The target is a PPOX class F420-dependent oxidoreductase from Gordonia, possibly a single domain of it: MSEPTLSDPAIRDFLTSGTKTGHLGYTAADGRPLVVPVWFVLDGDRIAFNTGATTAKGRALLRDSRVVMAVDLPEPPFGFVQVQGIARVTDDLDEVRRIATMCGARYMGAERAEEFGARNGVTGELGIWIEPSKVIASLDVTA

The starting binder is a 113-residue nanobody: DVQLVESGGGLVQPGGSLRLSCAASESSFLKNLVAWYRQGPGEQRELVAVIFSDGSTMYADSVKGRFTISRDNAKNMVYLLMSNLRPEDTAVYYCNRGPPDPWGQGTQVTVSS

Folding the sequences together gives this model.
Amino acid sequence: MSEPTLSDPAIRDFLTSGTKTGHLGYTAADGRPLVVPVWFVLDGDRIAFNTGATTAKGRALLRDSRVVMAVDLPEPPFGFVQVQGIARVTDDLDEVRRIATMCGARYMGAERAEEFGARNGVTGELGIWIEPSKVIASLDVTA
Amino acid sequence: DVQLVESGGGLVQPGGSLRLSCAASESSFLKNLVAWYRQGPGEQRELVAVIFSDGSTMYADSVKGRFTISRDNAKNMVYLLMSNLRPEDTAVYYCNRGPPDPWGQGTQVTVSS
């Protein structure tokens, strides 16, 4: 059995279908685990999302780049994907805007993609890629 | 393929000052944040200071008020001015665009009487 990856079509389809949010796990300054939902997209073989540079999450990722994201289906068959990896942070405005535009397209529709790109792709925002190191997938938990 | 080279470290007495330099090989450096990290003997690498592409800054609590990060875009340089140095500031200092970018060789700062 091969190890699951973000290149697996079934995993990609699960992550991108609908508007499921990603539950991002990260480490607080004192080592406590914290979890928050974020909008995300796939950008190649990486997960991508935005966050504010001065938010607790934004500061934490600059301090400790180890992250996890869980995405679940809250109805039968209650599948889930967990992605463990390293957060790469950018404030390059071109990349920040590109990620914000893709998230806008996913969560608010293609016709509003540029609106959210302009809204969220601004100075003070970060782009984050999760570079995967391990993927756990259970796409049919109740089977 | 950006190359970041740290310099300016050395031996200094407690209470002294040093300015570290981070030289980039390309102006594309200017489009992204740059951070200073440090790793003391037997310690994990820790974030020290960040300068964002818009010029705003962020500091670890342990250095706030003593260290100043700055950027000279014309020279493709980022600086860390360290003042009122303490023995616990002894470390190898690295500049980086953030993990998982490769680490350079760093520059040693030693604060000792």
């Amino acid at each position: 059995m091969s190890e699951p990856t973000l290149s697996d079509p079934a995993i990609r389809d699960f992550l991108t279908s609908g508007t499921k949010t990603g539950h991002l796990g990260y480490t607080a300054a004192d080592g406590r685990p914290l979890v928050v939902p974020v909008w995300f997209v796939l950008d190649g073989d990486r997960i991508a999302f935005n966050t504010g540079a001065t938010t607790a999450k934004g500061r934490a990722l600059l301090r400790d780049s180890r992250v996890v994201m869980a995405v679940d289906l809250p109805e039968p068959p209650f599948g889930f994907v967990q992605v463990q990896g390293i957060a790469r942070v950018t404030d390059d405005l071109d990349e920040v805007r590109r990620i914000a535009t893709m998230c806008g397209a996913r969560y608010m529709g293609a016709e509003r993609a540029e609106e959210f790109g302009a809204r969220n792709g601004v100075t003070g925002e970060l782009g984050i890629w999760i570079e995967p190191s391990k993927v756990i997938a259970s796409l049919d938990v109740t089977a | 393929d950006v190359q970041l080279v740290e310099s300016g470290g050395g031996l200094v007495q407690p209470g002294g000052s040093l300015r570290l330099s981070c030289a980039a090989s390309e102006s594309s450096f200017l489009k992204n944040l740059v951070a200073w990290y440090r790793q003391g003997p037997g310690e994990q690498r820790e974030l020290v200071a960040v300068i964002f592409s818009d010029g705003s800054t962020m500091y670890a609590d342990s250095v706030k008020g003593r260290f100043t990060i700055s950027r000279d875009n014309a020279k493709n340089m980022v600086y860390l001015l360290m003042s009122n140095l303490r023995p616990e500031d002894t470390a190898v200092y690295y500049c980086n665009r953030g993990p998982p970018d490769p680490w350079g060789q760093g520059t040693q700062v030693t604060v000792s009487s």

Residues are numbered sequentially along each chain, not by an antibody scheme. All structures and binding effects described here are computed, and none is measured.

The site on the target includes a helix bearing Arg59, Leu62 and Arg63, the loop residues Asp64 and Ser65 that follow it, and a strand from Ile86 to Thr90 that leads to Asp91. Ala53, Thr54, Thr123 and Leu126 also border it.

In the starting model, the binder's CDR1 meets the end of that strand. Lys31 forms salt bridges with target Asp92 and Asp94, Asn32 hydrogen-bonds to Thr90 and the Asp91 backbone, and Leu33 rests against Leu62 while its backbone bonds to Asp91. In CDR2, Ser53 also bonds to Asp91, Phe52 covers Ala53 and Leu62, Asp54 touches Thr123, and Met58 lies along Arg59 and Leu62. The framework residues Tyr37 and Leu47 face the target helix. In CDR3, Pro99 contacts Ser65, while Pro100 and Asp101 meet Arg88, the latter through a salt bridge.

The first candidate carries G98N/P99A/P100A in CDR3, and of the two designs, it is predicted to bind better than the start. Gly98 has no stable contact, whereas Asn98 lies against target Arg88 and Val89 and hydrogen-bonds to the Val89 backbone. Ala99 only grazes the stretch from Leu61 to Ser65, and Ala100 retains the contact with Arg88. Removing the prolines may let the loop settle against the strand, but the three substitutions cannot be credited separately. This candidate becomes the running best. In its model, binder Lys31 and Asn32 touch the target only lightly.

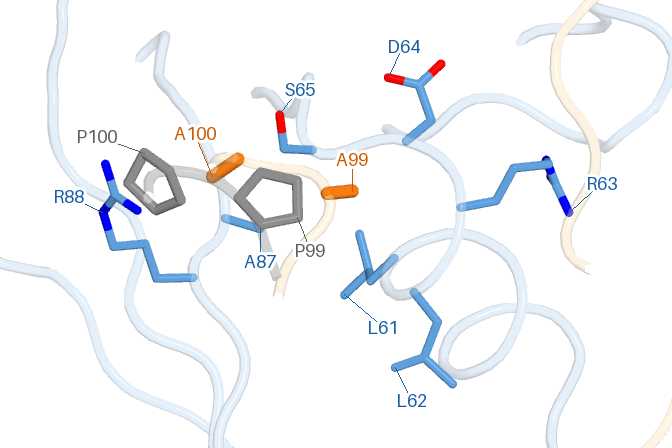
P99A and P100A beside target Leu61 to Ser65, Ala87 and Arg88, with old side chains in gray, new ones in orange and target residues in blue. In every panel, a dashed line is a polar contact in that particular model; the discussion ignores those that don't recur across predictions.

Calculations indicate that M58L, in CDR2, is neutral toward complex formation. Leucine lies against target Arg59 just as methionine does, which suggests that either nonpolar side chain can serve there. The running best keeps Met58.

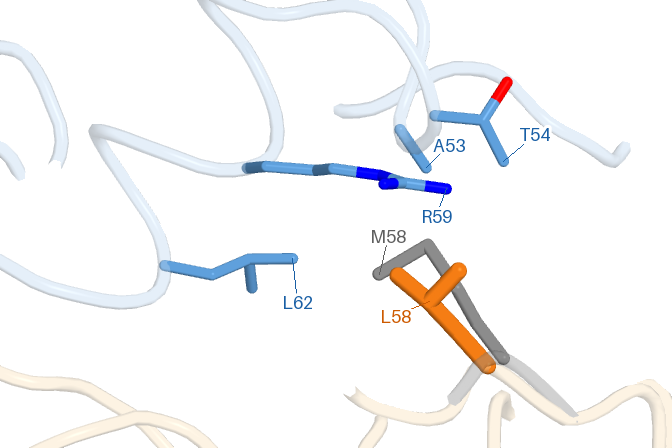
M58L with target Ala53, Thr54, Arg59 and Leu62.

K31T/F52L/N98P is predicted to impair binding and is set aside. Thr31, like the lysine, makes only glancing contact. Leu52 merely brushes target Ala53 and Asp91, whereas Phe52 sits firmly on Ala53. Pro98 still touches Val89 but loses the Arg88 contact and the hydrogen bond to the Val89 backbone. Proline has no amide hydrogen to donate and constrains the loop, making it a plausible contributor, although this candidate does not isolate it.

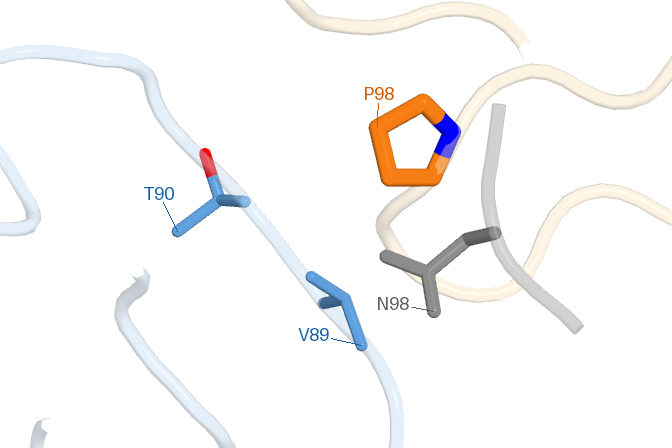
N98P near target Val89 and Thr90, with the old binder laid onto the new pose.

For S53N, the computed outcome is no change in engagement of the target. Asn53 keeps the backbone hydrogen bond to target Asp91, but simple contact replaces the serine's side-chain bond, and binder Ala100 loses touch with Arg88. Neither lost interaction appears essential. Ser53 is retained.

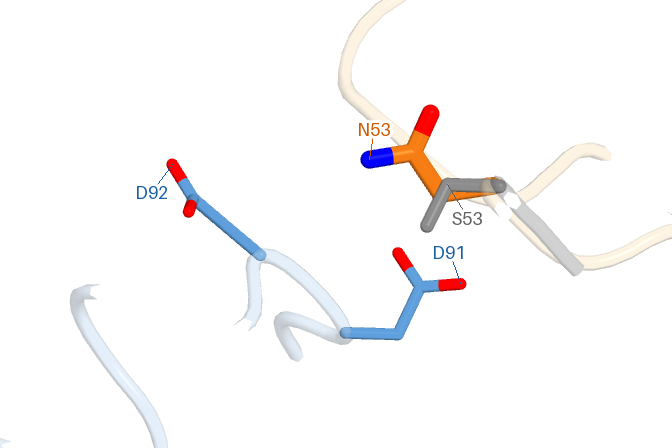
S53N with target Asp91 and Asp92.

The binder with K31R is a predicted hit comparable to the running best. Lys31 only skims target Asp91, and Arg31 finds no lasting contact despite the acidic residues in this region. The position seems peripheral in this pose, and the lysine stays.

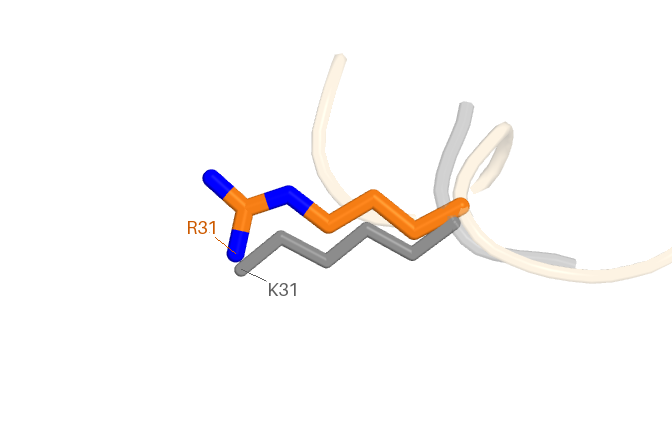
K31R, with no target residue close enough to be drawn.

Between the running best and the F52L/D54S/M58I variant, neither is predicted to be the better binder. Here Leu52 maintains the contact with target Ala53. Ser54 has a looser hold on Thr123 than the aspartate, and Ile58 shifts from Arg59 to Ala53 and Thr54. Leucine can therefore be accommodated at position 52, at least alongside these changes, and is not sure to be the cause of the loss with K31T/F52L/N98P. None of the three is carried forward.

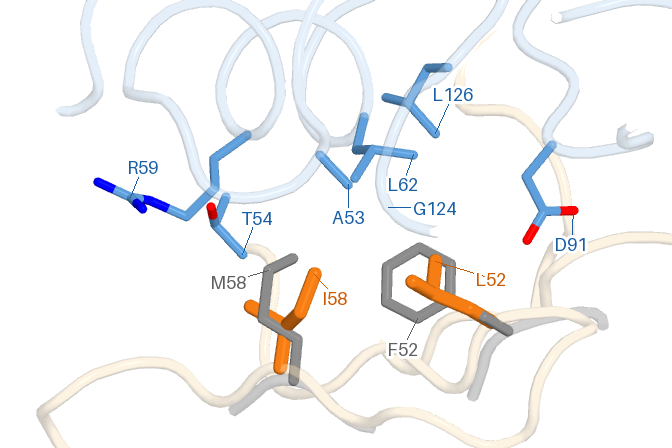
M58I and F52L with target Ala53, Thr54, Arg59, Leu62, Asp91, Gly124 and Leu126.

According to the calculations, F52I/D54Y/N98V strongly disfavors complex formation. The variant cannot be placed reliably on the target, so its contacts offer no explanation. The replaced residues engage target Ala53, Thr123, and Arg88 and Val89, respectively. Isoleucine and valine both branch close to the backbone and tyrosine adds bulk, but any of these could be responsible. The candidate is dropped.

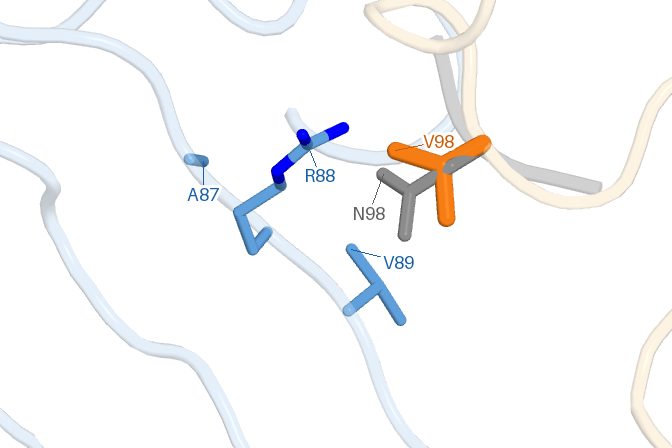
N98V with target Ala87, Arg88 and Val89.

L33R, in CDR1, is expected to weaken binding. Arg33 still reaches target Leu62 and adds Val89, but the contact and backbone hydrogen bond with Asp91 disappear. Binder Asn98 and Ala100 also part from Arg88. Although arginine might be expected to pair with Asp91, no salt bridge forms, and its charge presumably sits poorly between the nonpolar Leu62 and Val89. Leu33 stays.

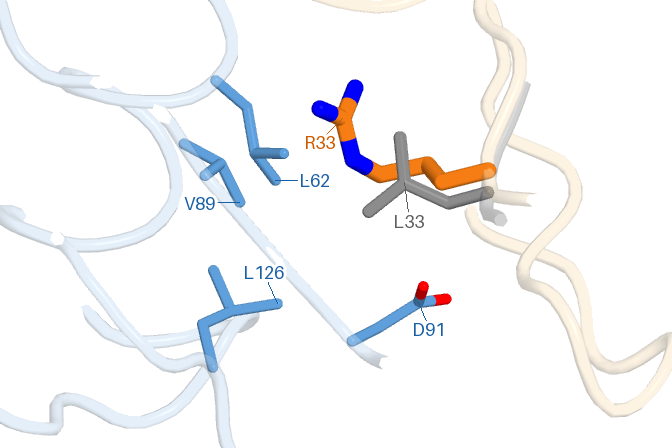
L33R with target Leu62, Val89, Asp91 and Leu126.

The predicted outcome of L33D is a large loss of engagement, and no dependable model of the complex emerges. Aspartate would remove the nonpolar surface that meets target Leu62 and put a negative charge near Asp91. Together with L33R, this suggests that the position tolerates neither charge. The running best is unchanged.

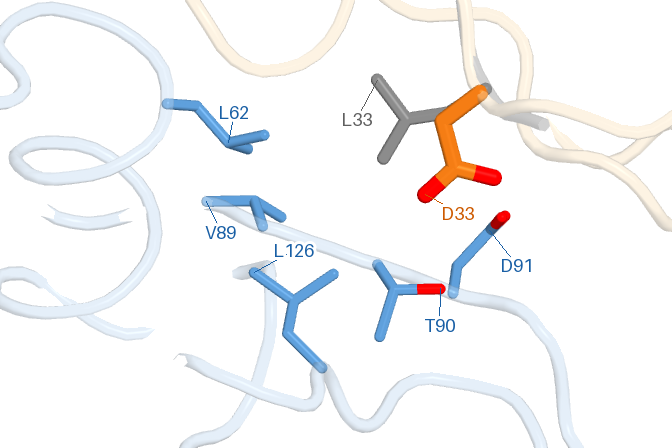
L33D laid onto the earlier design's pose, with target Leu62, Val89, Thr90, Asp91 and Leu126.

With N98L, the binder is computed to be about as strong a hit as the running best. Leu98 stays against target Val89, and both it and Ala99 form backbone-to-backbone hydrogen bonds with that residue. Binder Met58 gains contact with Leu62 as Leu33 loses it. Arg88 is released by positions 98 and 100 and loses its salt bridge to Asp101. These changes appear to offset one another, implying that the Val89 backbone can be engaged in more than one way. Asn98 is kept.

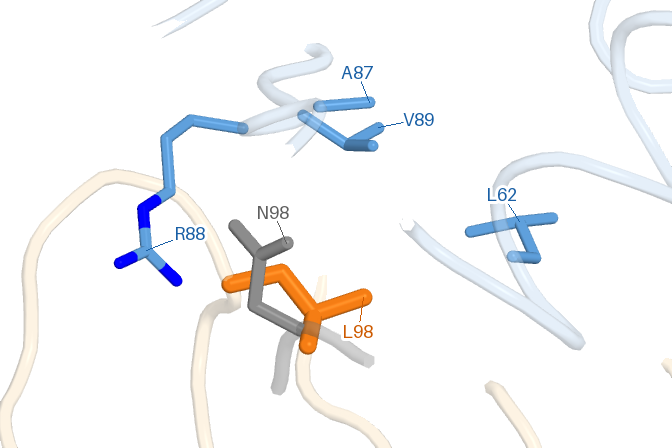
N98L with target Leu62, Ala87, Arg88 and Val89.

Of the running best and the F52V variant, the running best is predicted to be by far the better binder. Val52 no longer reaches target Ala53 and only brushes Asp91. Valine is probably too short to fill the space that phenylalanine occupies and that leucine can sometimes span. Branching near the backbone may also matter, which would fit the result for the Ile52 combination. Phe52 remains.

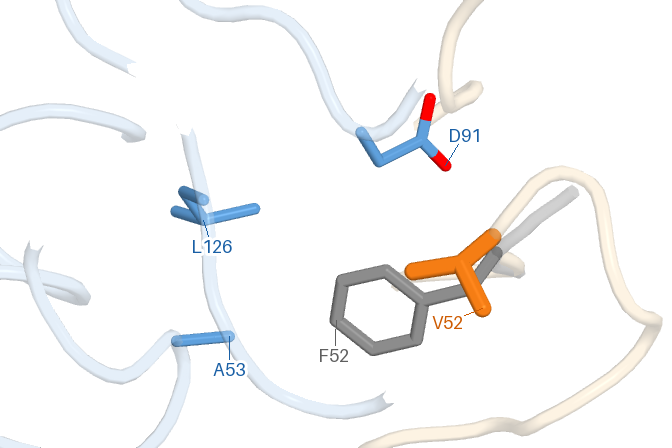
F52V with target Ala53, Asp91 and Leu126.

Modelling indicates that L33Y/A99V/D101E neither favors nor disfavors the complex. Tyr33 preserves the leucine's interactions with target Leu62 and Asp91, including the backbone hydrogen bond, and extends to Val89. Val99 sits more closely against Arg63, Asp64 and Ser65, and Glu101 maintains the salt bridge to Arg88. However, binder Asn98 loses its packing against Val89, and Ala100 moves off Arg88. The larger side chains fit without a net gain and are not adopted.

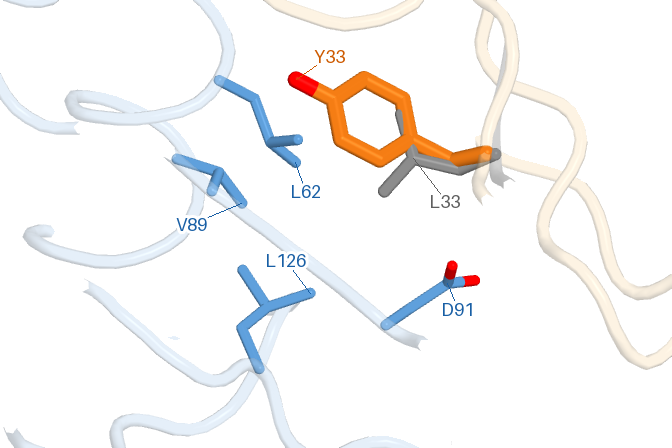
L33Y with target Leu62, Val89, Asp91 and Leu126.

N32H, in CDR1, is predicted to improve binding. Asn32 makes only slight contact with target Thr90 and Asp91, whereas His32 hydrogen-bonds to the backbone of Val89. The imidazole ring seems to have the reach and geometry to engage the same strand residue that binder Asn98 holds from CDR3. As the only substitution, it accounts for the predicted gain, and this candidate becomes the running best.

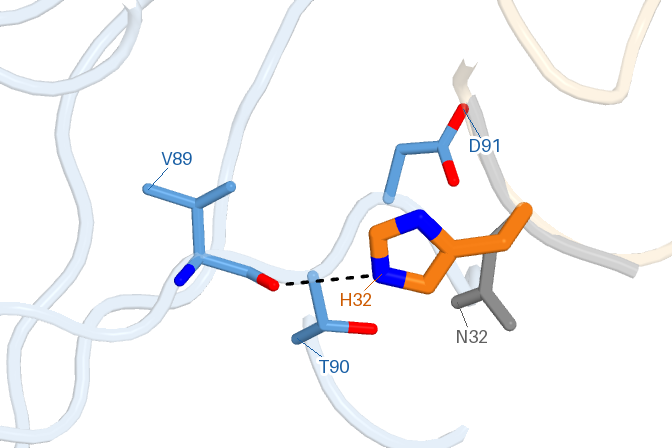
N32H with target Val89, Thr90 and Asp91.

On the His32 background, the computed outcome of K31R is no change. Arginine and lysine both make only marginal contact with target Asp91, in line with the earlier result at this position. Lys31 is retained.

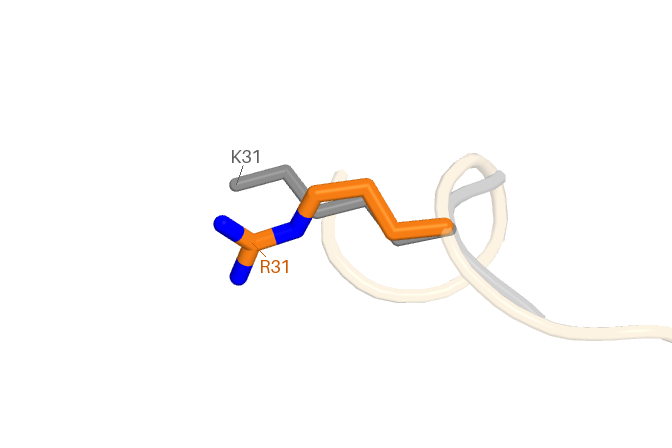
K31R in the His32 design, with no target residue near enough to be drawn.

The L33F variant is predicted to be a hit on a par with the running best. Like tyrosine, phenylalanine keeps the contacts with target Leu62 and Asp91, preserves the backbone hydrogen bond and adds Val89. The site apparently accepts an aromatic ring without rewarding the extra surface, and Leu33 stays.

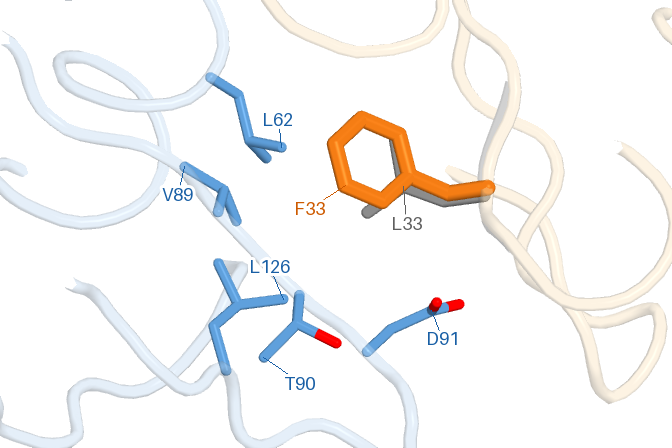
L33F with target Leu62, Val89, Thr90, Asp91 and Leu126.

Neither the S53A variant nor the running best is predicted to bind better than the other. Alanine gives up the side-chain hydrogen bond to target Asp91 but keeps the backbone one. As with S53N, the hydroxyl appears dispensable. The running best keeps Ser53.

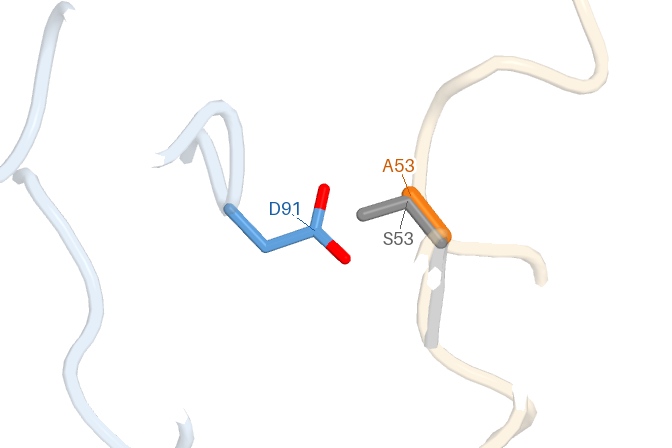
S53A with target Asp91.

The best design overall carries N32H/G98N/P99A/P100A. It has a confidently modelled interface and is predicted to bind better than the start: DVQLVESGGGLVQPGGSLRLSCAASESSFLKHLVAWYRQGPGEQRELVAVIFSDGSTMYADSVKGRFTISRDNAKNMVYLLMSNLRPEDTAVYYCNRNAADPWGQGTQVTVSS

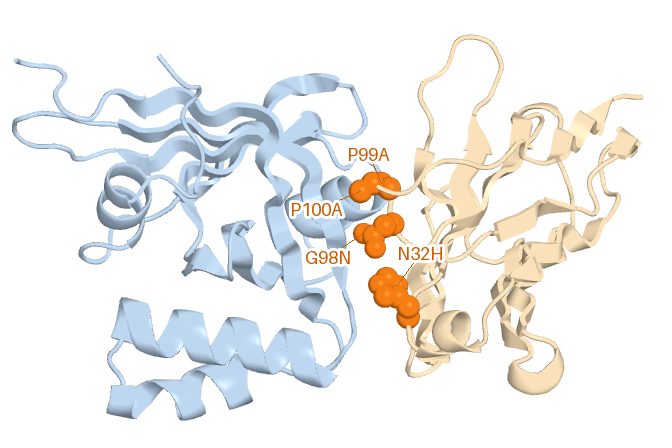
The whole final complex, with the target in pale blue, the binder in pale orange and the side chains that differ from the start as orange spheres.

The predictions favor a binder that hydrogen-bonds to the backbone of target Val89, here through His32 and Asn98, with leucine an acceptable alternative at 98. Target Asp91 is held by the backbones of binder residues 33 and 53. Position 33 calls for an uncharged, largely nonpolar side chain against Leu62, such as leucine, phenylalanine or, in the combination tried, tyrosine. Position 52 needs enough hydrophobic bulk to reach Ala53, and phenylalanine is the safest choice. Framework Tyr37 and Leu47 also engage Leu62 but are not varied.

The models are more permissive elsewhere. Position 31 accepts lysine or arginine, 53 accepts serine, asparagine or alanine, and 58 accepts several nonpolar residues. Alanine or valine at 99 can lie along target Arg63 to Ser65, and either acidic residue at 101 can pair with Arg88. The predictions argue against a charge at 33 and valine at 52. Isoleucine at 52 and proline or valine at 98 also warrant caution, although they appear only in combinations.